Target: serine/threonine-protein kinase RsbW, from Rikenellaceae.

Target sequence: MKIYKFESDPIILNDIEEIVVHFIKENDIPKALRYKIIVSSLEAITNSIYHGNCCNVQKKVQFGLERRSDRVVVIVEDEGDGFDYAKLPDPTTPDNIENPDGRGVFLMMKLSDYIEFNKKGNRVQLYFNI

Starting minibinder: DYFKLLKKAKEFEKKAKKLVKNLPGNISVQLLFKAFQIVLKLFKEGEISEEQFQELKEIFKKRFERFQ

Predicted complex (target, then binder):
């Protein structure tokens, strides 16, 4: 898995598209997955910068990408204390209207084929079937 | 139609940009705006269908409403 480490600064969002495009080319990933990977990664990284690391530039965000035989795996991990994702509303509910802290998971769930969080709640893994 | 959707998206982008400027130092709305600009770019480049972009635009629109 190739892992990128970023400071928790909004400017790093400008780099995500190019990183994903490069990954797709190197690993022969279907073009139809490009927007799904980019948009869901933007949501995960935004959560890590703002909610996980609280925009503390000394705290890093890890962004990992890997092709497996039948899927793409994306990881996003922060250095925060974690979030209790079990307390989120039903994923069929508009996440930003009913989530008062603004942490979004709807696009990650809508665009990925499978999503999982670690026990601490500071790492998300997104899965995209090929 | 593509051009009608693009025109509406650019109008929304201008409103969102104004909202960001009216909330200096609000990192949450800045992150949201940067994410939308990337999504709009993907649409202009033909990477996202009209249907896919319309769904994404409505989600971003709802998220921006929280800052008004």
């Amino acid at each position: 898995m190739k892992i990128y480490k970023f400071e928790s600064d909004p400017i790093i969002l400008n780099d995500i598209e190019e990183i994903v495009v490069h990954f797709i080319k190197e690993n022969d990933i279907p073009k139809a997955l490009r927007y799904k990977i980019i948009v869901s990664s933007l949501e995960a990284i935004t959560n890590s910068i703002y909610h996980g690391n609280c925009c503390n530039v000394q705290k890093k965000v890890q962004f990992g990408l890997e092709r497996r035989s039948d899927r793409v795996v994306v990881i996003v991990e922060d250095e925060g204390d974690g979030f209790d994702y079990a307390k989120l509303p039903d994923p069929t509910t508009p996440d930003n209207i009913e989530n008062p802290d603004g942490r979004g998971v709807f696009l990650m769930m809508k665009l990925s084929d499978y999503i999982e969080f670690n026990k601490k709640g500071n790492r998300v893994q997104l899965y995209f079937n090929i | 139609d593509y051009f009608k959707l693009l025109k509406k998206a650019k109008e929304f982008e201008k409103k969102a940009k104004k909202l960001v400027k009216n909330l200096p130092g609000n990192i949450s709305v800045q992150l949201l705006f940067k994410a939308f600009q990337i999504v709009l770019k993907l649409f202009k480049e033909g990477e996202i269908s009209e249907e896919q972009f319309q769904e994404l635009k409505e989600i971003f629109k709802k998220r921006f409403e929280r800052f008004q």

Every structure and binding outcome here is a prediction from a modelled interface, not a measurement.

## Trial 1: E55->K/F60->L

What E55->K/F60->L does, basically, is sharply reduce predicted binding relative to the starting design. Binder E55, in helix 3, forms a salt bridge with target K110, whereas K55 finds no stable partner. Position 60 only grazes target L107 with either side chain. The binder shifts, losing contacts such as those of its I27 and S28 with target C55 and Y50. Putting a positive charge near K110 is a plausible cause, though the two changes are not separated. The starting design remains the parent.

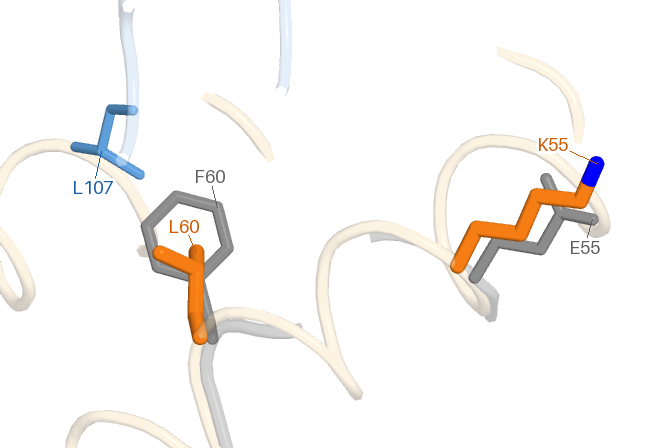
E55->K/F60->L near target L107, with the old binder laid onto the new pose, old side chains in gray, new ones in orange and the target in blue. Only one of the repeated predictions is pictured each time, with dashes for its possible hydrogen bonds; only those that persist from model to model count as bonds in the text.

## Trial 2: L31->M/I48->M

The computed verdict on L31->M/I48->M: beneficial. In helix 2, binder M31 keeps leucine's contacts with target P10, L13, T46 and I49 but gives up Y50. In the binder's loop, M48 rests on target Y35 as isoleucine does, and binder L56 now joins it there. Flexible, unbranched methionine may settle more easily against these largely nonpolar patches, but neither change can be credited alone. Both carry forward into the new parent.

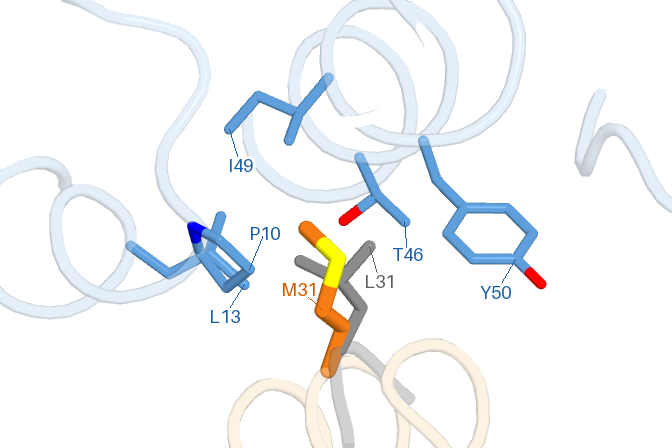
L31->M with target P10, L13, T46, I49 and Y50.

## Trial 3: V39->A

Quick pass on V39->A: it seems to hurt predicted binding badly. Binder V39, in helix 2, sits against the target's own V39. Alanine does not hold that contact, and binder R63 also comes away from target L107. Trimming valine to a methyl group probably leaves a gap in the hydrophobic packing. The parent keeps V39.

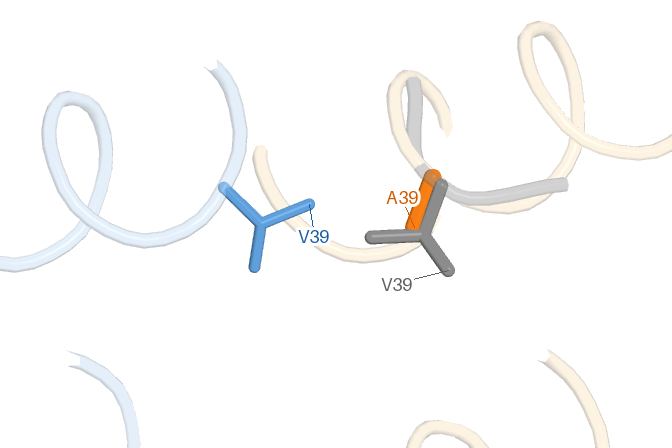
Binder V39->A opposite target V39.

## Trial 4: I27->W

When I27->W is introduced into the parent, modelled binding is greatly weakened. Either side chain at this helix 2 position lies against target Y50. With tryptophan, however, binder S28 loses Y50 and binder M31 loses target P10 and I49, while binder I38 picks up target E17 and I38. The large ring appears to unsettle its neighbours without finding a new partner itself. The change is dropped.

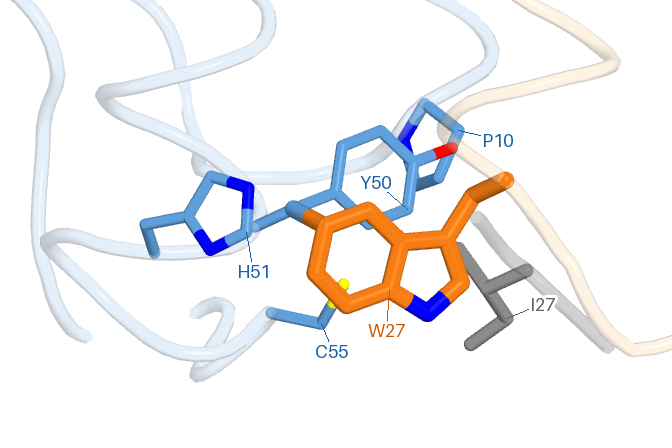
I27->W with target P10, Y50, H51 and C55.

## Trial 5: S28->E/M31->F

From what the model says, S28->E/M31->F likely diminishes binding by a wide margin. In helix 2, binder E28 stays against target Y50 and adds a hydrogen bond to it. F31 retains methionine's partners and also reaches Y50, while binder L56 loses target Y35. These contacts do not readily explain so large a drop. The cost of shielding a carboxylate from water or fitting a rigid ring could contribute. Neither change is kept.

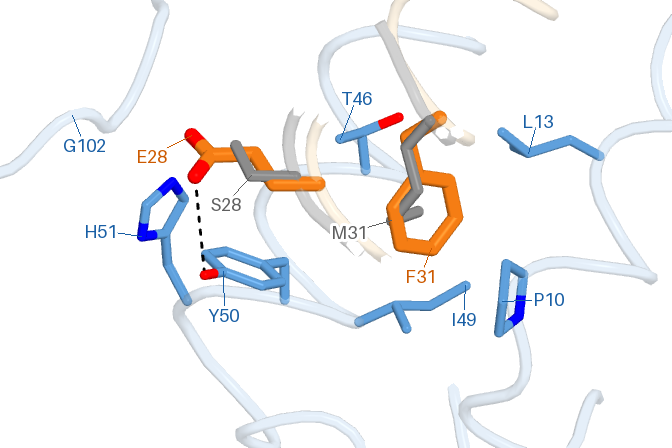
S28->E/M31->F among target residues including P10, L13, T46, I49 and Y50.

## Trial 6: M48->S

What M48->S does is cut predicted binding steeply. Binder M48 reaches from the loop to target Y35, but short, polar serine makes no lasting contact. The pose moves: binder S28 leaves target Y50, and binder M31 trades target P10 and L13 for E43. Both isoleucine and methionine reach Y35, suggesting that a sizeable nonpolar side chain here helps seat the whole binder. M48 stays.

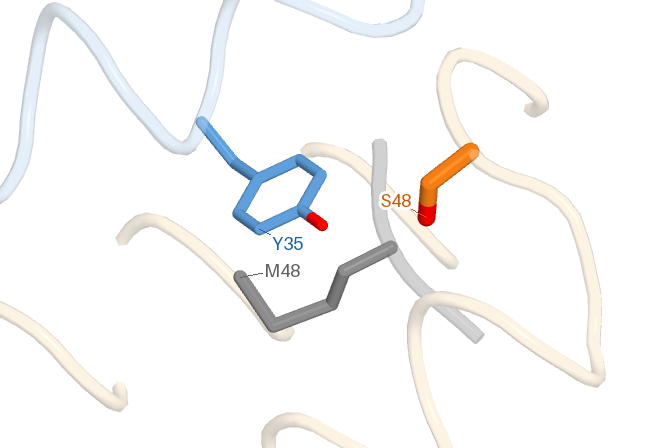
M48->S beside target Y35.

## Trial 7: V39->K

For the V39->K variant, the predicted verdict is strongly detrimental. Binder K39 still touches target V39 and adds a salt bridge to target E43. Yet the binder shifts, and its I27, K34 and F60 lose target Y50, L13 and L107, respectively. Taken with the alanine result, this suggests a site suited to a compact hydrophobic group, where an added ion pair cannot make up for a poorer fit. The parent is unchanged.

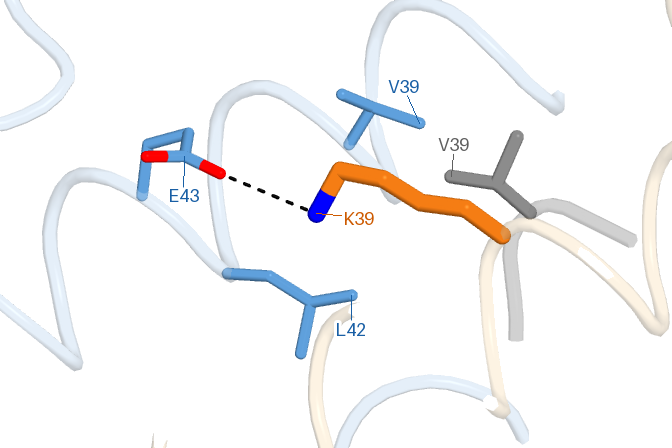
Binder V39->K with target V39, L42 and E43.

## Trial 8: A35->E/R63->M

A quick look at A35->E/R63->M: it seems to do heavy damage to computed binding. Binder A35, in helix 2, only brushes target L42. E35 lies against target L42 and T46, hydrogen-bonds to T46 and pairs with target R103. In helix 3, binder R63 has salt bridges to target E43 and E98 and contacts with I97 and L107, of which M63 keeps only L107. Losing that network may outweigh the new contacts, though E35 could carry its own cost. Both changes are discarded.

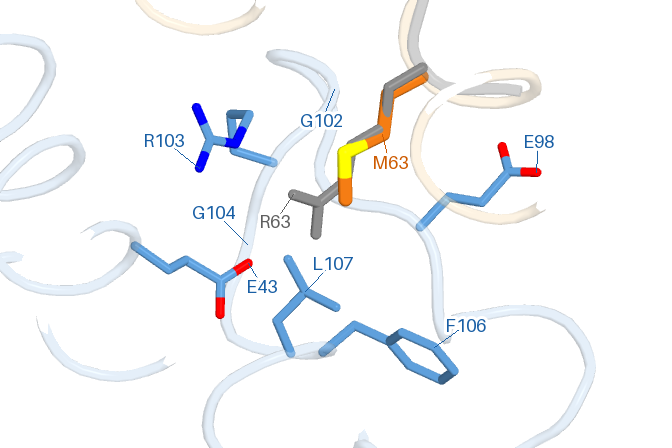
R63->M with target residues including E43, E98, R103, F106 and L107.

## Trial 9: I59->F

With I59->F in the parent, binding is predicted to be much weaker. Both side chains at this helix 3 position meet target F106 and L107. The losses lie elsewhere: binder R63 gives up its salt bridge to target E43, and binder K34 and F60 lose target L13 and L107. The bulkier ring plausibly props the surfaces apart. I59 is retained.

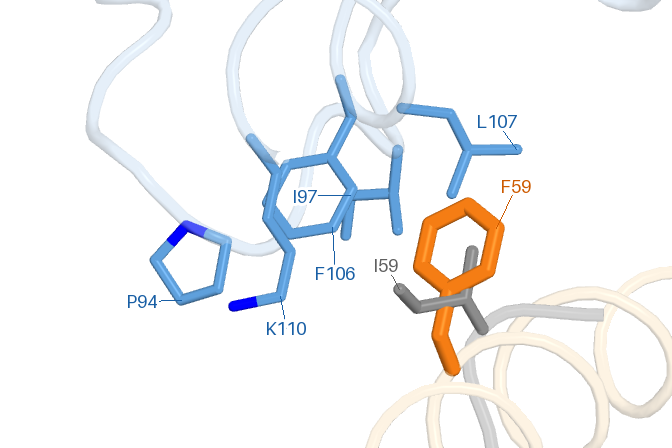
I59->F with target P94, I97, F106, L107 and K110.

## Trial 10: Q52->H

By the model's account, Q52->H likely lowers binding a great deal. Binder Q52, in helix 3, both hydrogen-bonds to target Y35 and lies against it. Histidine preserves the bond but not the packing. Elsewhere, binder I27 gains target P10 and binder R63 loses target L107. The hydrogen bond alone appears insufficient, and glutamine's flexible chain may be what allows both interactions. The parent keeps Q52.

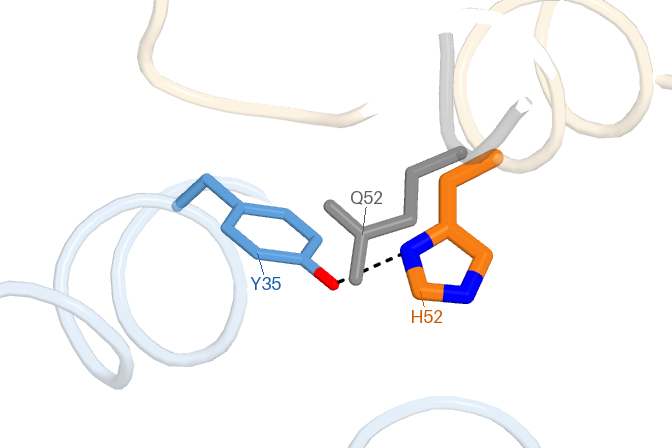
Q52->H beside target Y35.

## Trial 11: E55->I/R63->N

In essence, E55->I/R63->N reduces expected binding severely. Binder I55 has no stable contact to replace glutamate's salt bridge with target K110. The short N63 touches only target F106, abandoning E43, I97, E98 and L107. The pose shifts, taking binder S28 off target Y50 and binder M31 off target P10 and L13. Removing these charge pairs probably loosens helix 3, though each change's share is unknown. Neither carries forward.

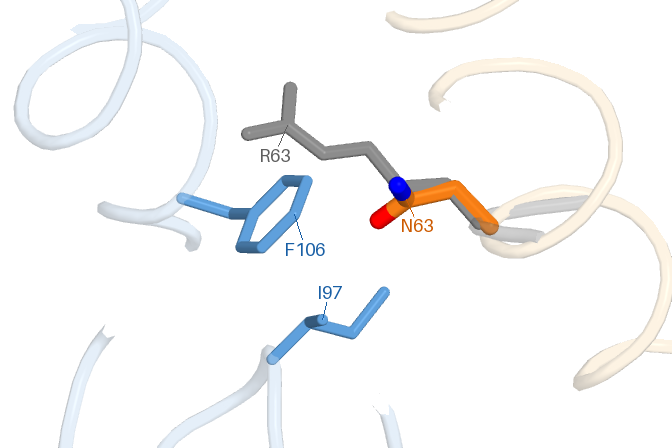
R63->N with target I97 and F106, the old binder laid onto the new pose.

## Trial 12: R63->Y

The modelled verdict on R63->Y: highly detrimental. Binder Y63 lies against target F106 and L107 and hydrogen-bonds to the F106 backbone, but the salt bridges to target E43 and E98 are gone. Binder M31 also exchanges target P10 and L13 for L42 and E43. Here position 63 changes alone, supporting the inference that these acidic target residues favor a long, positive side chain, which methionine and asparagine also fail to supply. R63 stays.

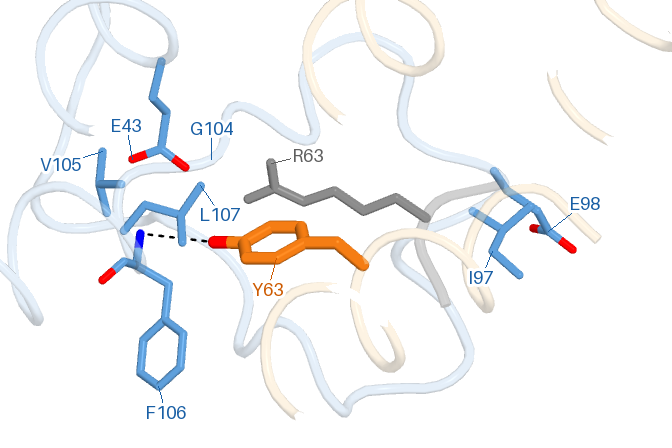
R63->Y with target residues including E43, I97, E98, F106 and L107.

## Trial 13: L42->Y/E55->Q

Quick pass on L42->Y/E55->Q: it seems about binding-neutral in the prediction. In helix 2, binder Y42 keeps leucine's contacts with target Y35 and I38, adds R34 and hydrogen-bonds to target E17. Binder Q55 replaces the salt bridge to target K110 with a hydrogen bond. Binder M31 again leaves target P10 and L13, so that rearrangement does not always accompany a drop. Both changes may be tolerated, or one may offset the other. The parent stays as it is.

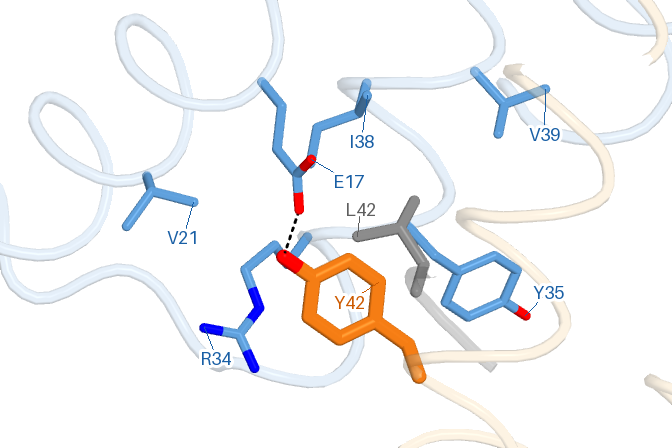
Binder L42->Y with target E17, V21, R34, Y35, I38 and V39.

## Trial 14: Q52->Y

When Q52->Y enters the parent, computed binding falls steeply. Binder Y52 rests against target Y35 without the hydrogen bond, the reverse of histidine's behaviour. Despite some new contacts, helix 2 loses packing between its I38, K41 and L42 and target L42, E17 and I38, respectively. The two replacements together suggest that this site needs both of glutamine's interactions with Y35. The change is dropped.

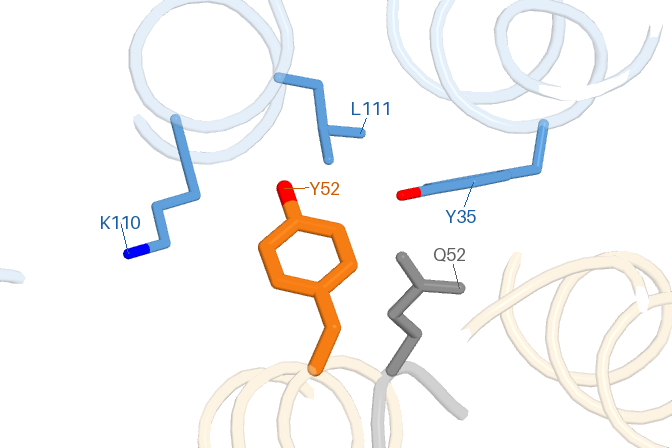
Q52->Y with target Y35, K110 and L111.

## Trial 15: S28->P/V39->W

According to the model, S28->P/V39->W likely diminishes binding greatly. Binder P28 still meets target Y50, and W39 reaches target L107 as well as V39. However, binder I27 moves from target Y50 to P10, and binder K34 and F60 lose target L13 and L107. These losses echo V39->K and may again reflect an oversized side chain. Proline could also strain helix 2, so the cause remains open. Neither change is kept.

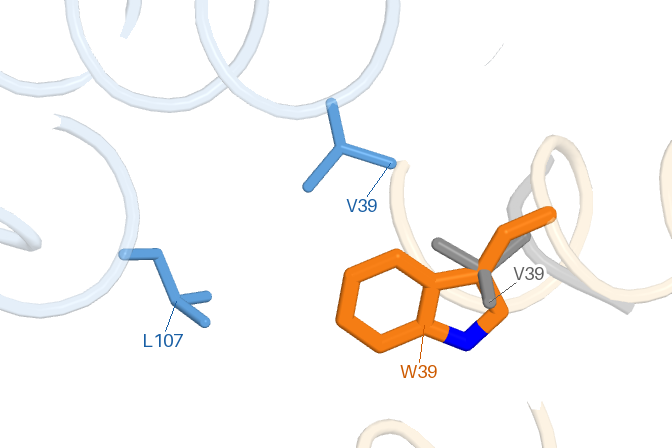
Binder V39->W with target V39 and L107.

## Trial 16: A35->R

What A35->R does, basically, is boost predicted binding. Where alanine only skims target L42, binder R35 extends from helix 2 along target L42, E43 and T46, forming a salt bridge with E43 and a hydrogen bond with T46. Binder L56 also gains target L107. Arginine seems to fill unused space with its aliphatic stem while its tip complements the acid. The earlier glutamate also reaches T46, but carries the same charge as E43 and is tested only alongside R63->M. R35 carries forward.

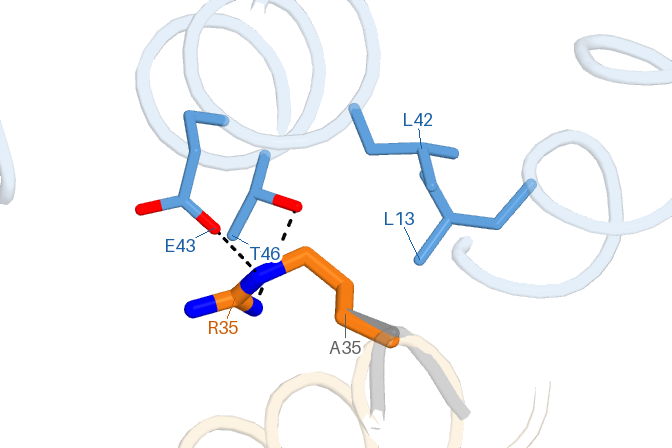
A35->R with target L13, L42, E43 and T46.

## Final design

The best design combines L31->M/A35->R/I48->M. It is predicted to bind far better than the start, and its interface is modelled with confidence.

Final sequence: DYFKLLKKAKEFEKKAKKLVKNLPGNISVQMLFKRFQIVLKLFKEGEMSEEQFQELKEIFKKRFERFQ

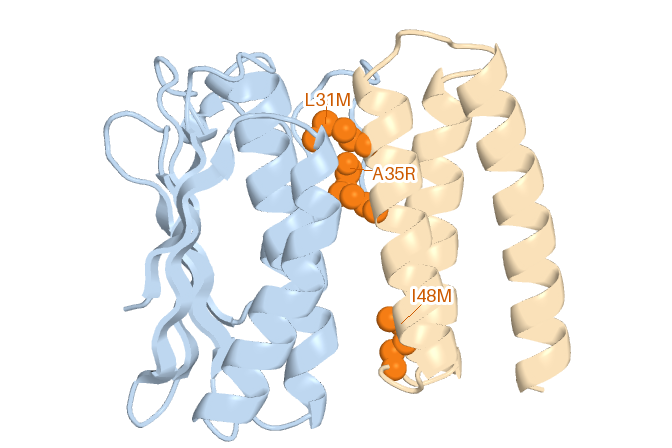
The final complex, with the target in pale blue, the binder in pale orange and the side chains from L31->M/A35->R/I48->M as orange spheres.

## What this target wants

Along binder helix 2, the predictions favor closely fitted nonpolar side chains: I27 against target Y50, M31 among target P10, L13, T46 and I49, and V39 against target V39. Position 35 has room for arginine, which pairs with target E43 and is the only change to improve predicted binding by itself.

Target Y35 gathers binder L42, M48, Q52 and L56. The predictions favor hydrophobic reach at position 48 and a glutamine at 52 that both packs and hydrogen-bonds. The benefit of methionine at 31 and 48 is seen only as a pair.

Further along helix 3, they favor I59 against target F106 and L107, and a long, positive R63 near target E43. Position 55 appears to need a partner for target K110, either glutamate or, at least alongside binder Y42, glutamine.

The predictions argue against aromatic replacements at binder positions 27, 52, 59 and 63, against shrinking 39 or 48, and against lengthening 39. Several variants gain a local bond yet fare much worse, so a new contact is most promising when the surrounding packing and charge pairs survive.